Designing a minibinder against acylphosphatase

The target is acylphosphatase from Latilactobacillus sakei subsp. sakei.

Target sequence: MQKAVQLDVFGRVQGVGFRWTTKLVADRLGITGTVSNQPDGSVKIIAMGPDAILEQFIGAVKASPTPSGRVDRVVQTPLQDVSACHKFSVVG

Starting minibinder: SKKEKLKKKVKRFIKNAEDLIELVKEKYKDDKKDKKKRKEAKKAVKKLSKRLKKVKKDAKKGKITAEEAYEELKKIFDELIKFFP

Co-folded model of the target and the binder:
Amino acid sequence: MQKAVQLDVFGRVQGVGFRWTTKLVADRLGITGTVSNQPDGSVKIIAMGPDAILEQFIGAVKASPTPSGRVDRVVQTPLQDVSACHKFSVVG
Amino acid sequence: SKKEKLKKKVKRFIKNAEDLIELVKEKYKDDKKDKKKRKEAKKAVKKLSKRLKKVKKDAKKGKITAEEAYEELKKIFDELIKFFP
Repeated sequence: MQKAVQLDVFGRVQGVGFRWTTKLVADRLGITGTVSNQPDGSVKIIAMGPDAILEQFIGAVKASPTPSGRVDRVVQTPLQDVSACHKFSVVG
Repeated sequence: SKKEKLKKKVKRFIKNAEDLIELVKEKYKDDKKDKKKRKEAKKAVKKLSKRLKKVKKDAKKGKITAEEAYEELKKIFDELIKFFP
């Protein structure tokens, strides 16, 4: 079953390669969506894919995909009726 | 356990470092405008690939702990992210 989720990631997550390693993980898993830095220092992720694969992706994000980062908190928001994406892109 | 979680993280970090090295190679393979940056990238790829292979081997053989591997991977990542502003 295809699902979409927003993840708001807080911690030491900007300037540490977090967005690019998140993209690598997403591409490896077949997750589509976007990742962007936010003005408040957090990272926003929109992720779409099969439910089980999304769970794997979320786990990798929570554990930080880079050793230079630290994830302190993730706010997960289920999304409905989002536009389909064909790839995973770093957009900001 | 914390120890088991770190071992799993180290495996993922090694994989992600390997993929980042491939991205550096791709990003700079045909950059005609910045020959100096392309040369710098090729040198970094060679050096960091060697370091990463050693971390992977030593961790597999038990020559270094998961904590030691993690610290070395942080250094490797800090160098790699310079190519991804």

All structures and outcomes here are computed rather than measured, so real binding may differ.

The first trial changes binder Leu23 to Tyr and Asp78 to His. Does that improve binding over the parent, the best design so far? No, the prediction is a regression. Leu23, on helix 1, rests against target Leu24, whereas tyrosine only grazes target Trp20. On helix 3, histidine loses the hydrogen bond from Asp78 to target Ser68. Either loss could matter, and new contacts between binder Pro85 and target Trp20 apparently do not compensate.

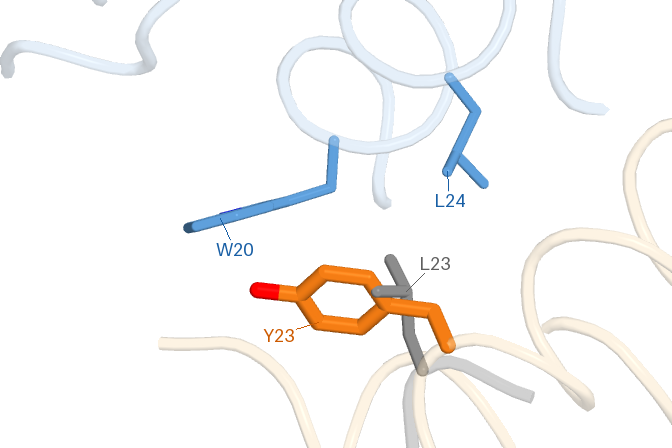
Leu23 to Tyr beside target Trp20 and Leu24, with the old side chain gray, the new one orange and target residues blue. Here and below, any dashes link polar atoms that lie close in one sampled model; the discussion ignores those that don't recur across predictions.

Is changing binder Lys9 to Val and Asp19 to Leu good or bad for binding? Very bad, by prediction. Lys9 has only a glancing contact with target Ala63 to lose, but Asp19, also on helix 1, forms a salt bridge with target Arg28. Leucine preserves the contact with target Leu24 yet offers the arginine no negative charge, which is the likelier cause.

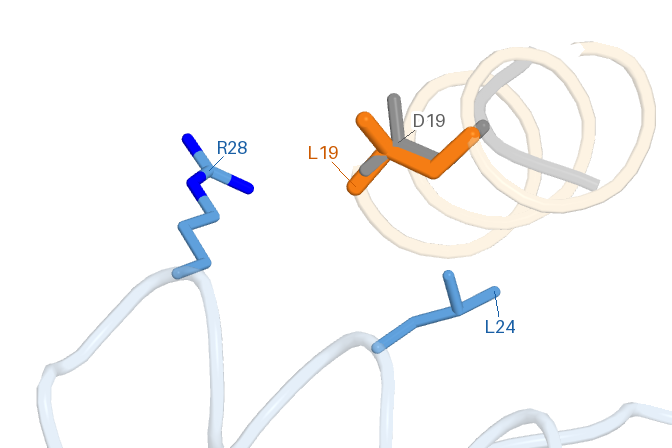
Asp19 to Leu, with target Leu24 and Arg28.

Imagine a binder that differs from the parent only by Val45 to Ile and Ile81 to Met. How would its affinity compare? It is predicted to be lower. Position 45, on helix 2, makes no lasting target contact in either form, and methionine on helix 3 lies against target Val16 and Gly17 just as isoleucine does. The contacts do not explain this decline.

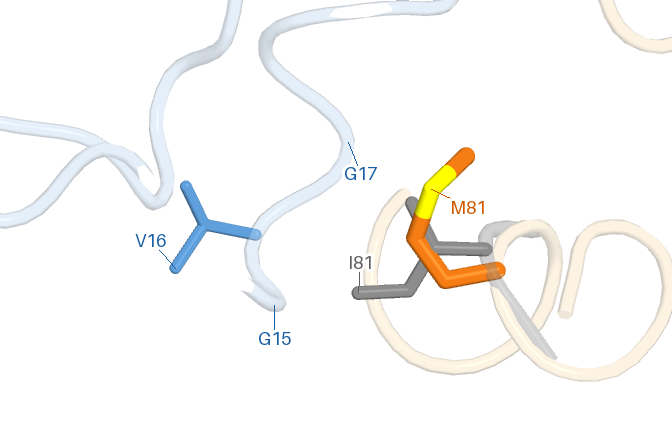
Ile81 to Met near target Gly15, Val16 and Gly17.

What would changing binder Asp19 to Trp and Phe84 to Thr do to complex formation? It is predicted to be strongly disfavoured. Tryptophan lies against target Leu24 and Arg28 but cannot form the salt bridge, and binder Asn16 also loses its hydrogen bond to that arginine. The small threonine, in a binder loop, scarcely reaches target Trp20, where phenylalanine packs, although binder Pro85 gains contact there. Depriving the arginine of polar partners probably contributes.

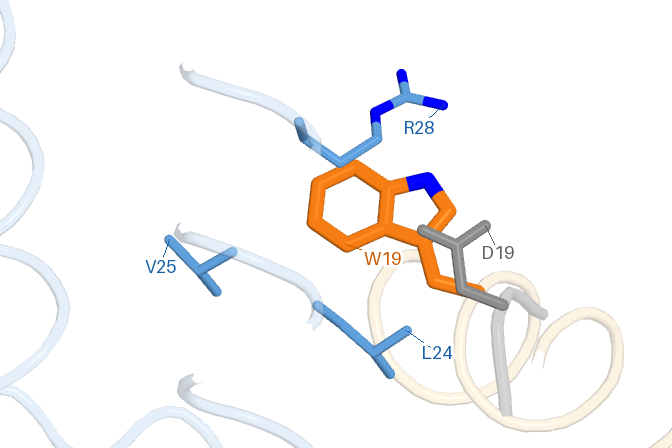
Asp19 to Trp among target Leu24, Val25 and Arg28.

Can a binder with Lys74 to Ala and Ile81 to Asn out-bind the parent? No, the prediction is a tie. Alanine still touches target Pro67 from helix 3. Asparagine gives up contact with target Gly17 but stays against target Val16, hydrogen bonding to its backbone and to target Ser68. Gains and losses may balance, and the starting design remains the parent.

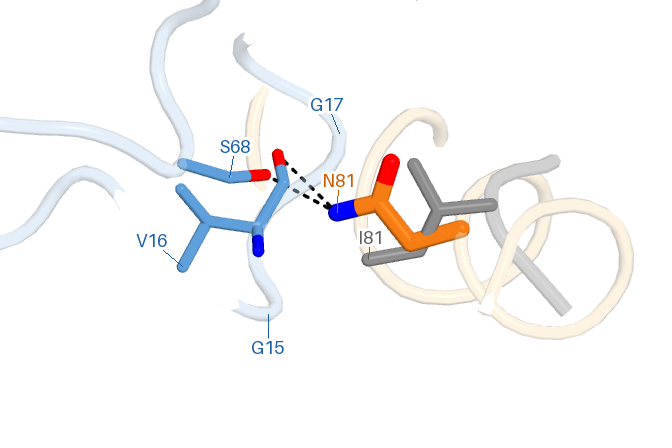
Ile81 to Asn, with target Gly15, Val16, Gly17 and Ser68.

Does changing binder Phe13 to Tyr and Lys15 to Ile, both on helix 1, improve binding? Yes, an improvement is predicted. Tyrosine keeps the ring against target Pro65, Thr66 and Pro67, while its hydroxyl adds a hydrogen bond to the backbone of target Ser64. Isoleucine retains contact with target Arg28 without placing a positive charge beside it. The added bond, the relief of repulsion or both could account for the gain. Both replacements pass into the new parent.

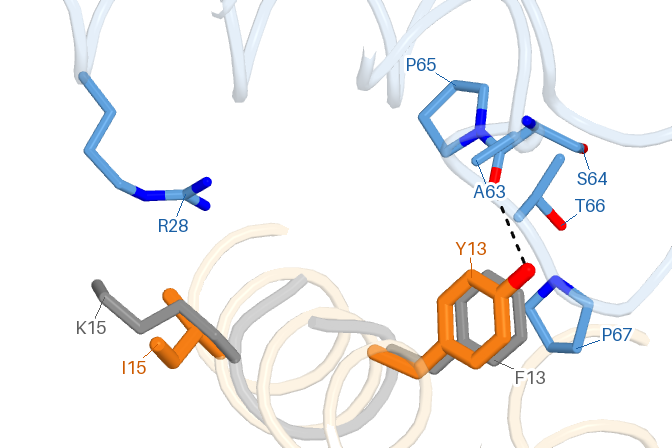
Phe13 to Tyr and Lys15 to Ile, with target Arg28 and Ala63 through Pro67.

Would changing binder Leu23 to Trp and Tyr70 to Leu be good or bad for binding? Bad, as modelled. In this parent Leu23 touches target Trp20, and tryptophan does the same. Tyr70, on helix 3, sits against target Pro67 and hydrogen bonds to its backbone, while leucine does neither. That loss is a plausible cause, though binder Ile81 also loses touch with target Gly17.

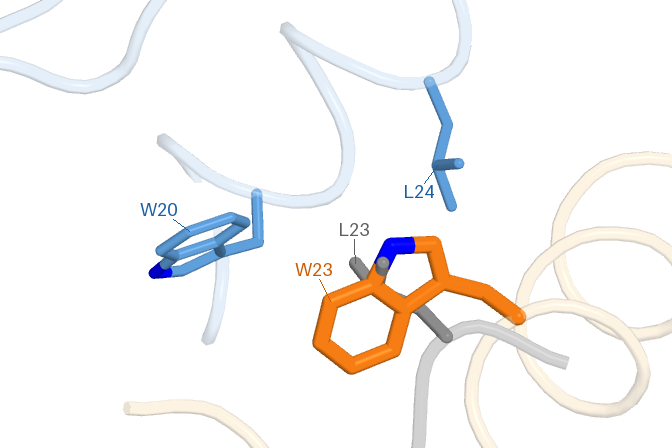
Leu23 to Trp beside target Trp20 and Leu24.

Suppose the binder changes only by Asn16 to Gln and Asp19 to Met. Where would its affinity stand? Below the parent's, according to the prediction. Glutamine, on helix 1, keeps the hydrogen bonds to target Arg28 and the backbone of target Pro65, adds another to the backbone of target Thr21, and touches target Leu24. Methionine lies against target Leu24 and Arg28 but is uncharged. The missing salt bridge seems to outweigh the added contacts.

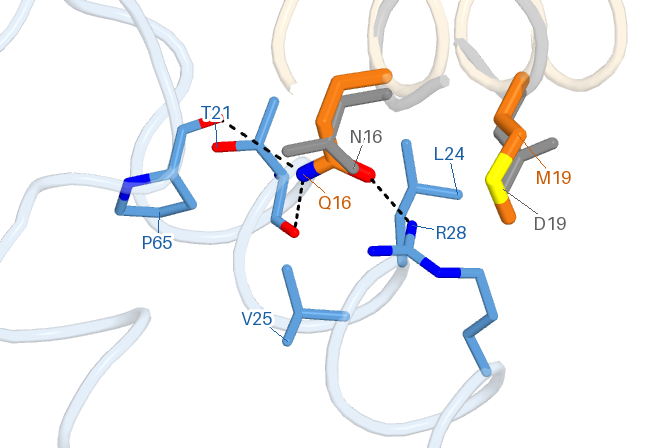
Asn16 to Gln and Asp19 to Met, with target Thr21, Leu24, Val25, Arg28 and Pro65.

How should complex formation respond to changing binder Ile15 to His and Leu20 to Ile? It is expected to be much less favourable. Histidine maintains contact with target Arg28. On the same helix, Leu20 sits against target Leu24, whereas isoleucine only brushes that residue and target Thr21. Isoleucine branches closer to the backbone and may fill this space poorly, although histidine could share the blame.

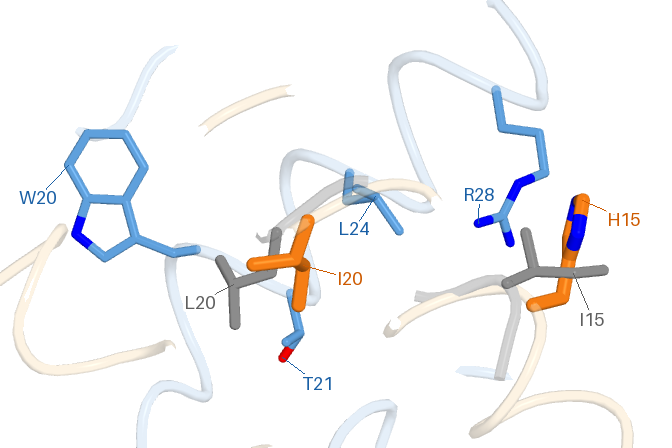
Leu20 to Ile and Ile15 to His near target Trp20, Thr21, Leu24 and Arg28.

Can a binder carrying Asn16 to Ile and Ile81 to Asn out-bind the parent? Yes, it is predicted to. Ile16 trades hydrogen bonds for packing against target Thr21, Val25 and Pro65, whose methyl groups and ring suit a nonpolar partner. Asn81 again bonds to target Ser68 and the backbone of target Val16, and binder Arg12 now meets target Ala60. The earlier tie involving Asn81 points toward Ile16 as the contributor, but neither is tested alone. Both are carried forward.

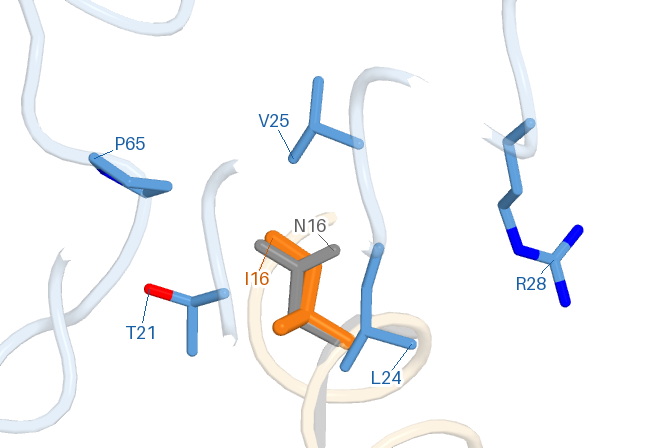
Asn16 to Ile among target Thr21, Leu24, Val25, Arg28 and Pro65.

Is a binder with Asp19 to Val and Leu23 to Phe an improvement? No, a large regression in binding is predicted. This variant cannot be placed reliably on the target, so its contacts are unknown. Valine cannot supply the parent's salt bridge to target Arg28, which fits the other losses at binder position 19, but a bulkier residue near target Trp20 may also hurt.

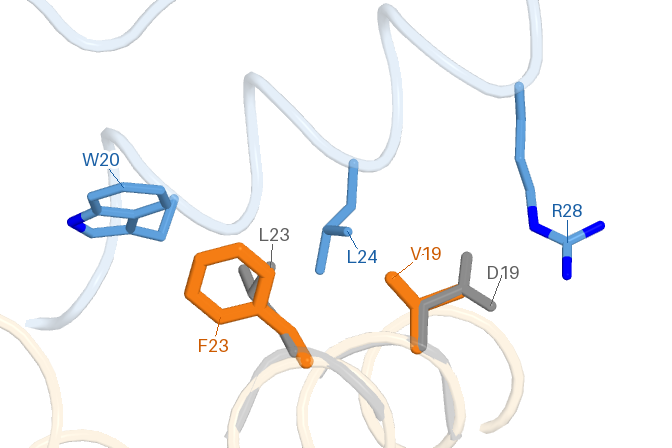
Asp19 to Val and Leu23 to Phe, overlaid on the parent's pose, with target Trp20, Leu24 and Arg28.

Does it help or harm binding to change binder Tyr13 to Val and Lys74 to Arg? The predicted effect is harmful. Valine retains only the contact with target Pro67, losing target Pro65, Thr66 and the backbone bond to Ser64. Binder Ile16 also exchanges target Pro65 for target Leu24. Arginine touches target Pro67 as lysine does, so removing the tyrosine looks the more costly replacement.

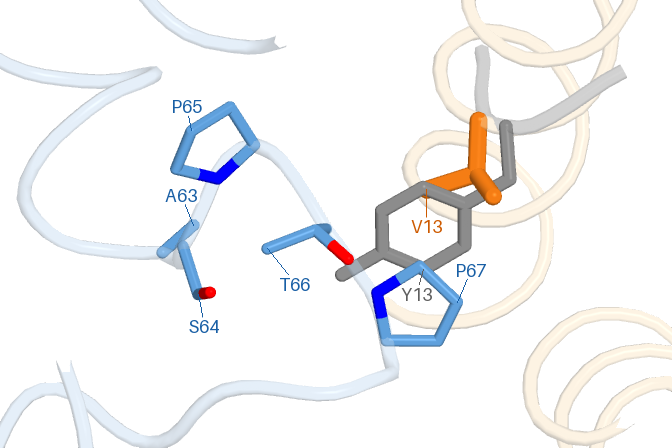
Tyr13 to Val beside target Ala63 through Pro67.

Picture the parent with just Leu20 to Phe and Asp30 to Asn. How would the affinities compare? The variant's is predicted to be higher. Phenylalanine keeps the contact with target Leu24 and extends to target Thr21, suggesting that its broad ring covers surface that neither leucine nor isoleucine covers well. Binder position 30, in a loop, has no stable contact with the target, so Phe20 is the likelier contributor. This variant, with both replacements, becomes the parent.

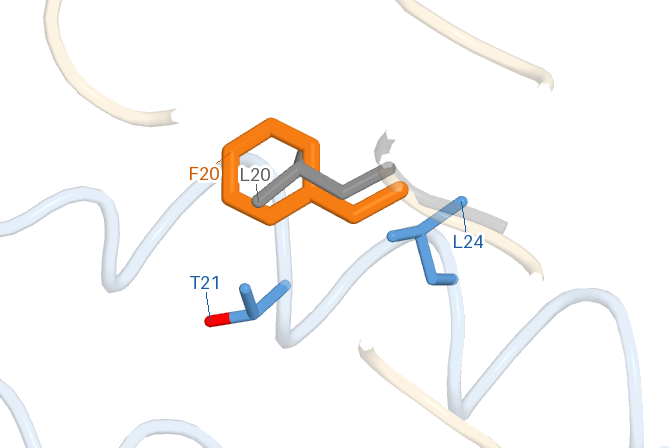
Leu20 to Phe, with target Thr21 and Leu24.

What happens to complex formation on changing binder Tyr13 to Asn and Leu23 to Pro? It is predicted to be heavily disfavoured. Here Tyr13 bonds to the backbone of target Ala63 and Ser64 and covers target Pro65 through Pro67, while asparagine only meets Pro67. The new proline touches target Trp20 instead of Leu24 and, lacking a backbone amide hydrogen, may also distort helix 1. Both replacements could be damaging.

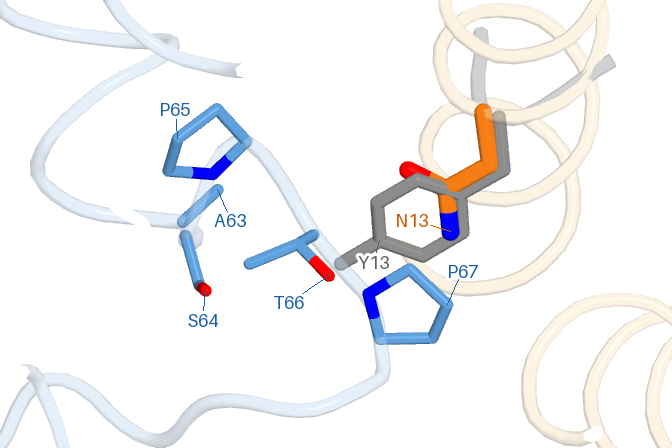
Tyr13 to Asn alongside target Ala63 through Pro67.

Could changing binder Arg12 to Phe and Tyr70 to His beat the parent? No, predicted binding is about level. Arg12, on helix 1, only skims target Ala60 in this parent, while phenylalanine settles against target Val25 and Pro65. Histidine keeps a ring on target Pro67. However, binder Ile16 loses target Pro65 and binder Asn81 loses its bond to target Ser68, perhaps cancelling any gain. Neither replacement is kept.

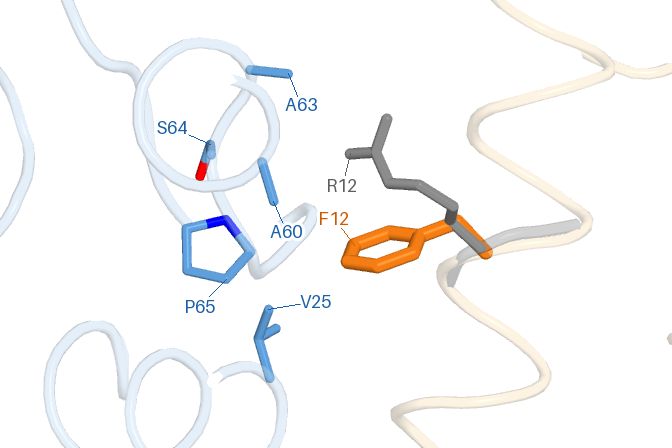
Arg12 to Phe near target Val25, Ala60, Ala63, Ser64 and Pro65.

Does a binder with Arg51 to Glu and Tyr70 to His bind any better? No, it is predicted to be neither better nor worse. The charge reversal on helix 2 involves no persistent target contact. Histidine again takes tyrosine's place against target Pro67, suggesting that either ring serves. Binder Lys74 gains contact with target Ser68 without evident benefit, and the parent stands.

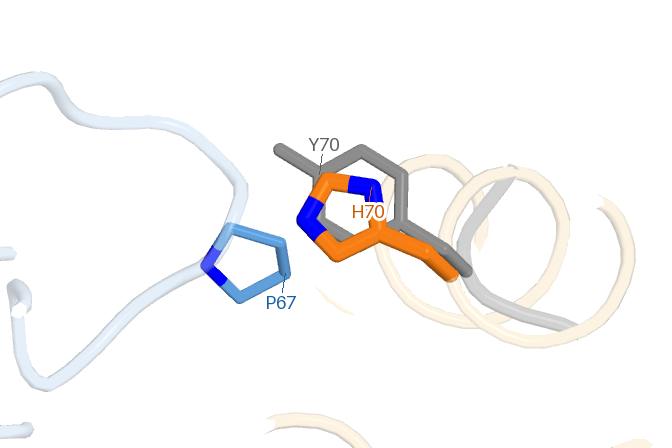
Tyr70 to His beside target Pro67.

Are the binder replacements Lys7 to Glu and Phe84 to Leu good or bad for binding? Neither, in the prediction. Position 7, on helix 1, does not engage the target with either charge. Leucine rests against target Trp20 as phenylalanine does, so a sizeable nonpolar side chain may suffice where threonine hardly reaches. The parent is unchanged.

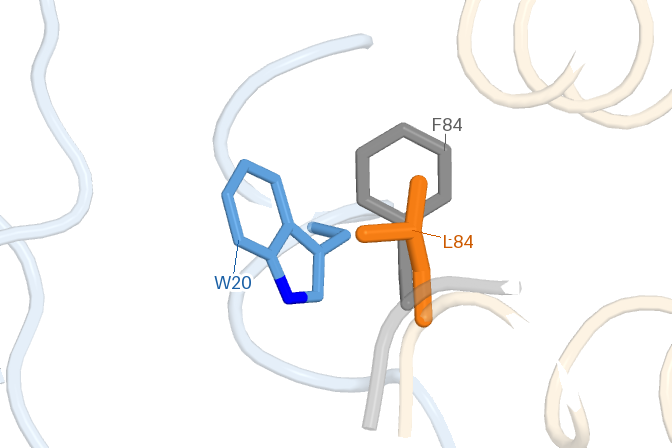
Phe84 to Leu beside target Trp20.

Consider a binder altered only by Lys74 to Ala and Phe84 to Leu. How would its affinity compare with the parent's? It is expected to be roughly the same. Alanine preserves contact with target Pro67 and leucine with target Trp20, while binder Pro85 picks up target Gly15. Lysine's length and charge therefore appear dispensable here, but neither replacement is adopted.

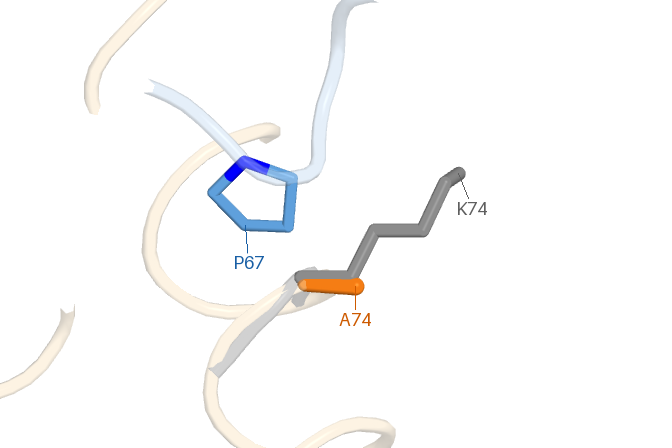
Lys74 to Ala beside target Pro67.

The best design overall carries Phe13 to Tyr, Lys15 to Ile, Asn16 to Ile, Leu20 to Phe, Asp30 to Asn and Ile81 to Asn. It is predicted to bind far better than the starting design, and its interface is modelled with confidence.

Final sequence: SKKEKLKKKVKRYIIIAEDFIELVKEKYKNDKKDKKKRKEAKKAVKKLSKRLKKVKKDAKKGKITAEEAYEELKKIFDELNKFFP

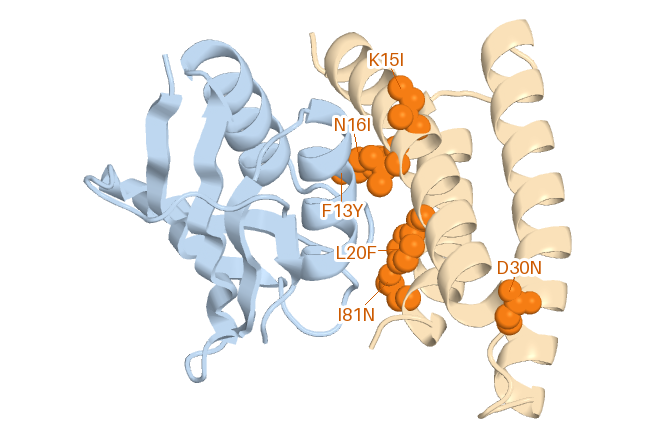
The whole final complex, with the target pale blue, the binder pale orange and side chains that differ from the start as orange spheres.

What, then, does this target want from a binder? On helix 1, the predictions favour tyrosine at position 13, to cover target Pro65 through Pro67 and bond to the neighbouring backbone. They favour nonpolar Ile16 and Phe20 over the patch formed by target Thr21, Leu24 and Val25, with binder Leu23 alongside. Target Arg28 appears best served by an uncharged neighbour at binder position 15 and a salt bridge from Asp19.

On helix 3, the favoured design sets a ring at position 70 against target Pro67, with tyrosine or histidine acceptable, while position 74 tolerates alanine. Binder Phe77, never varied, lies against target Thr21, Thr66 and Pro67. Binder Asp78 and Asn81 hydrogen bond to target Ser68, the latter also to the backbone of target Val16. In the following loop, phenylalanine or leucine at position 84 suits target Trp20.

Because the replacements come in pairs, individual effects remain inferences. Still, the predictions argue against removing the binder's charge at 19, stripping the ring from 13 or 70, placing isoleucine at 20, or putting an aromatic residue or proline at 23. They favour added nonpolar coverage that leaves the salt bridge to target Arg28 intact.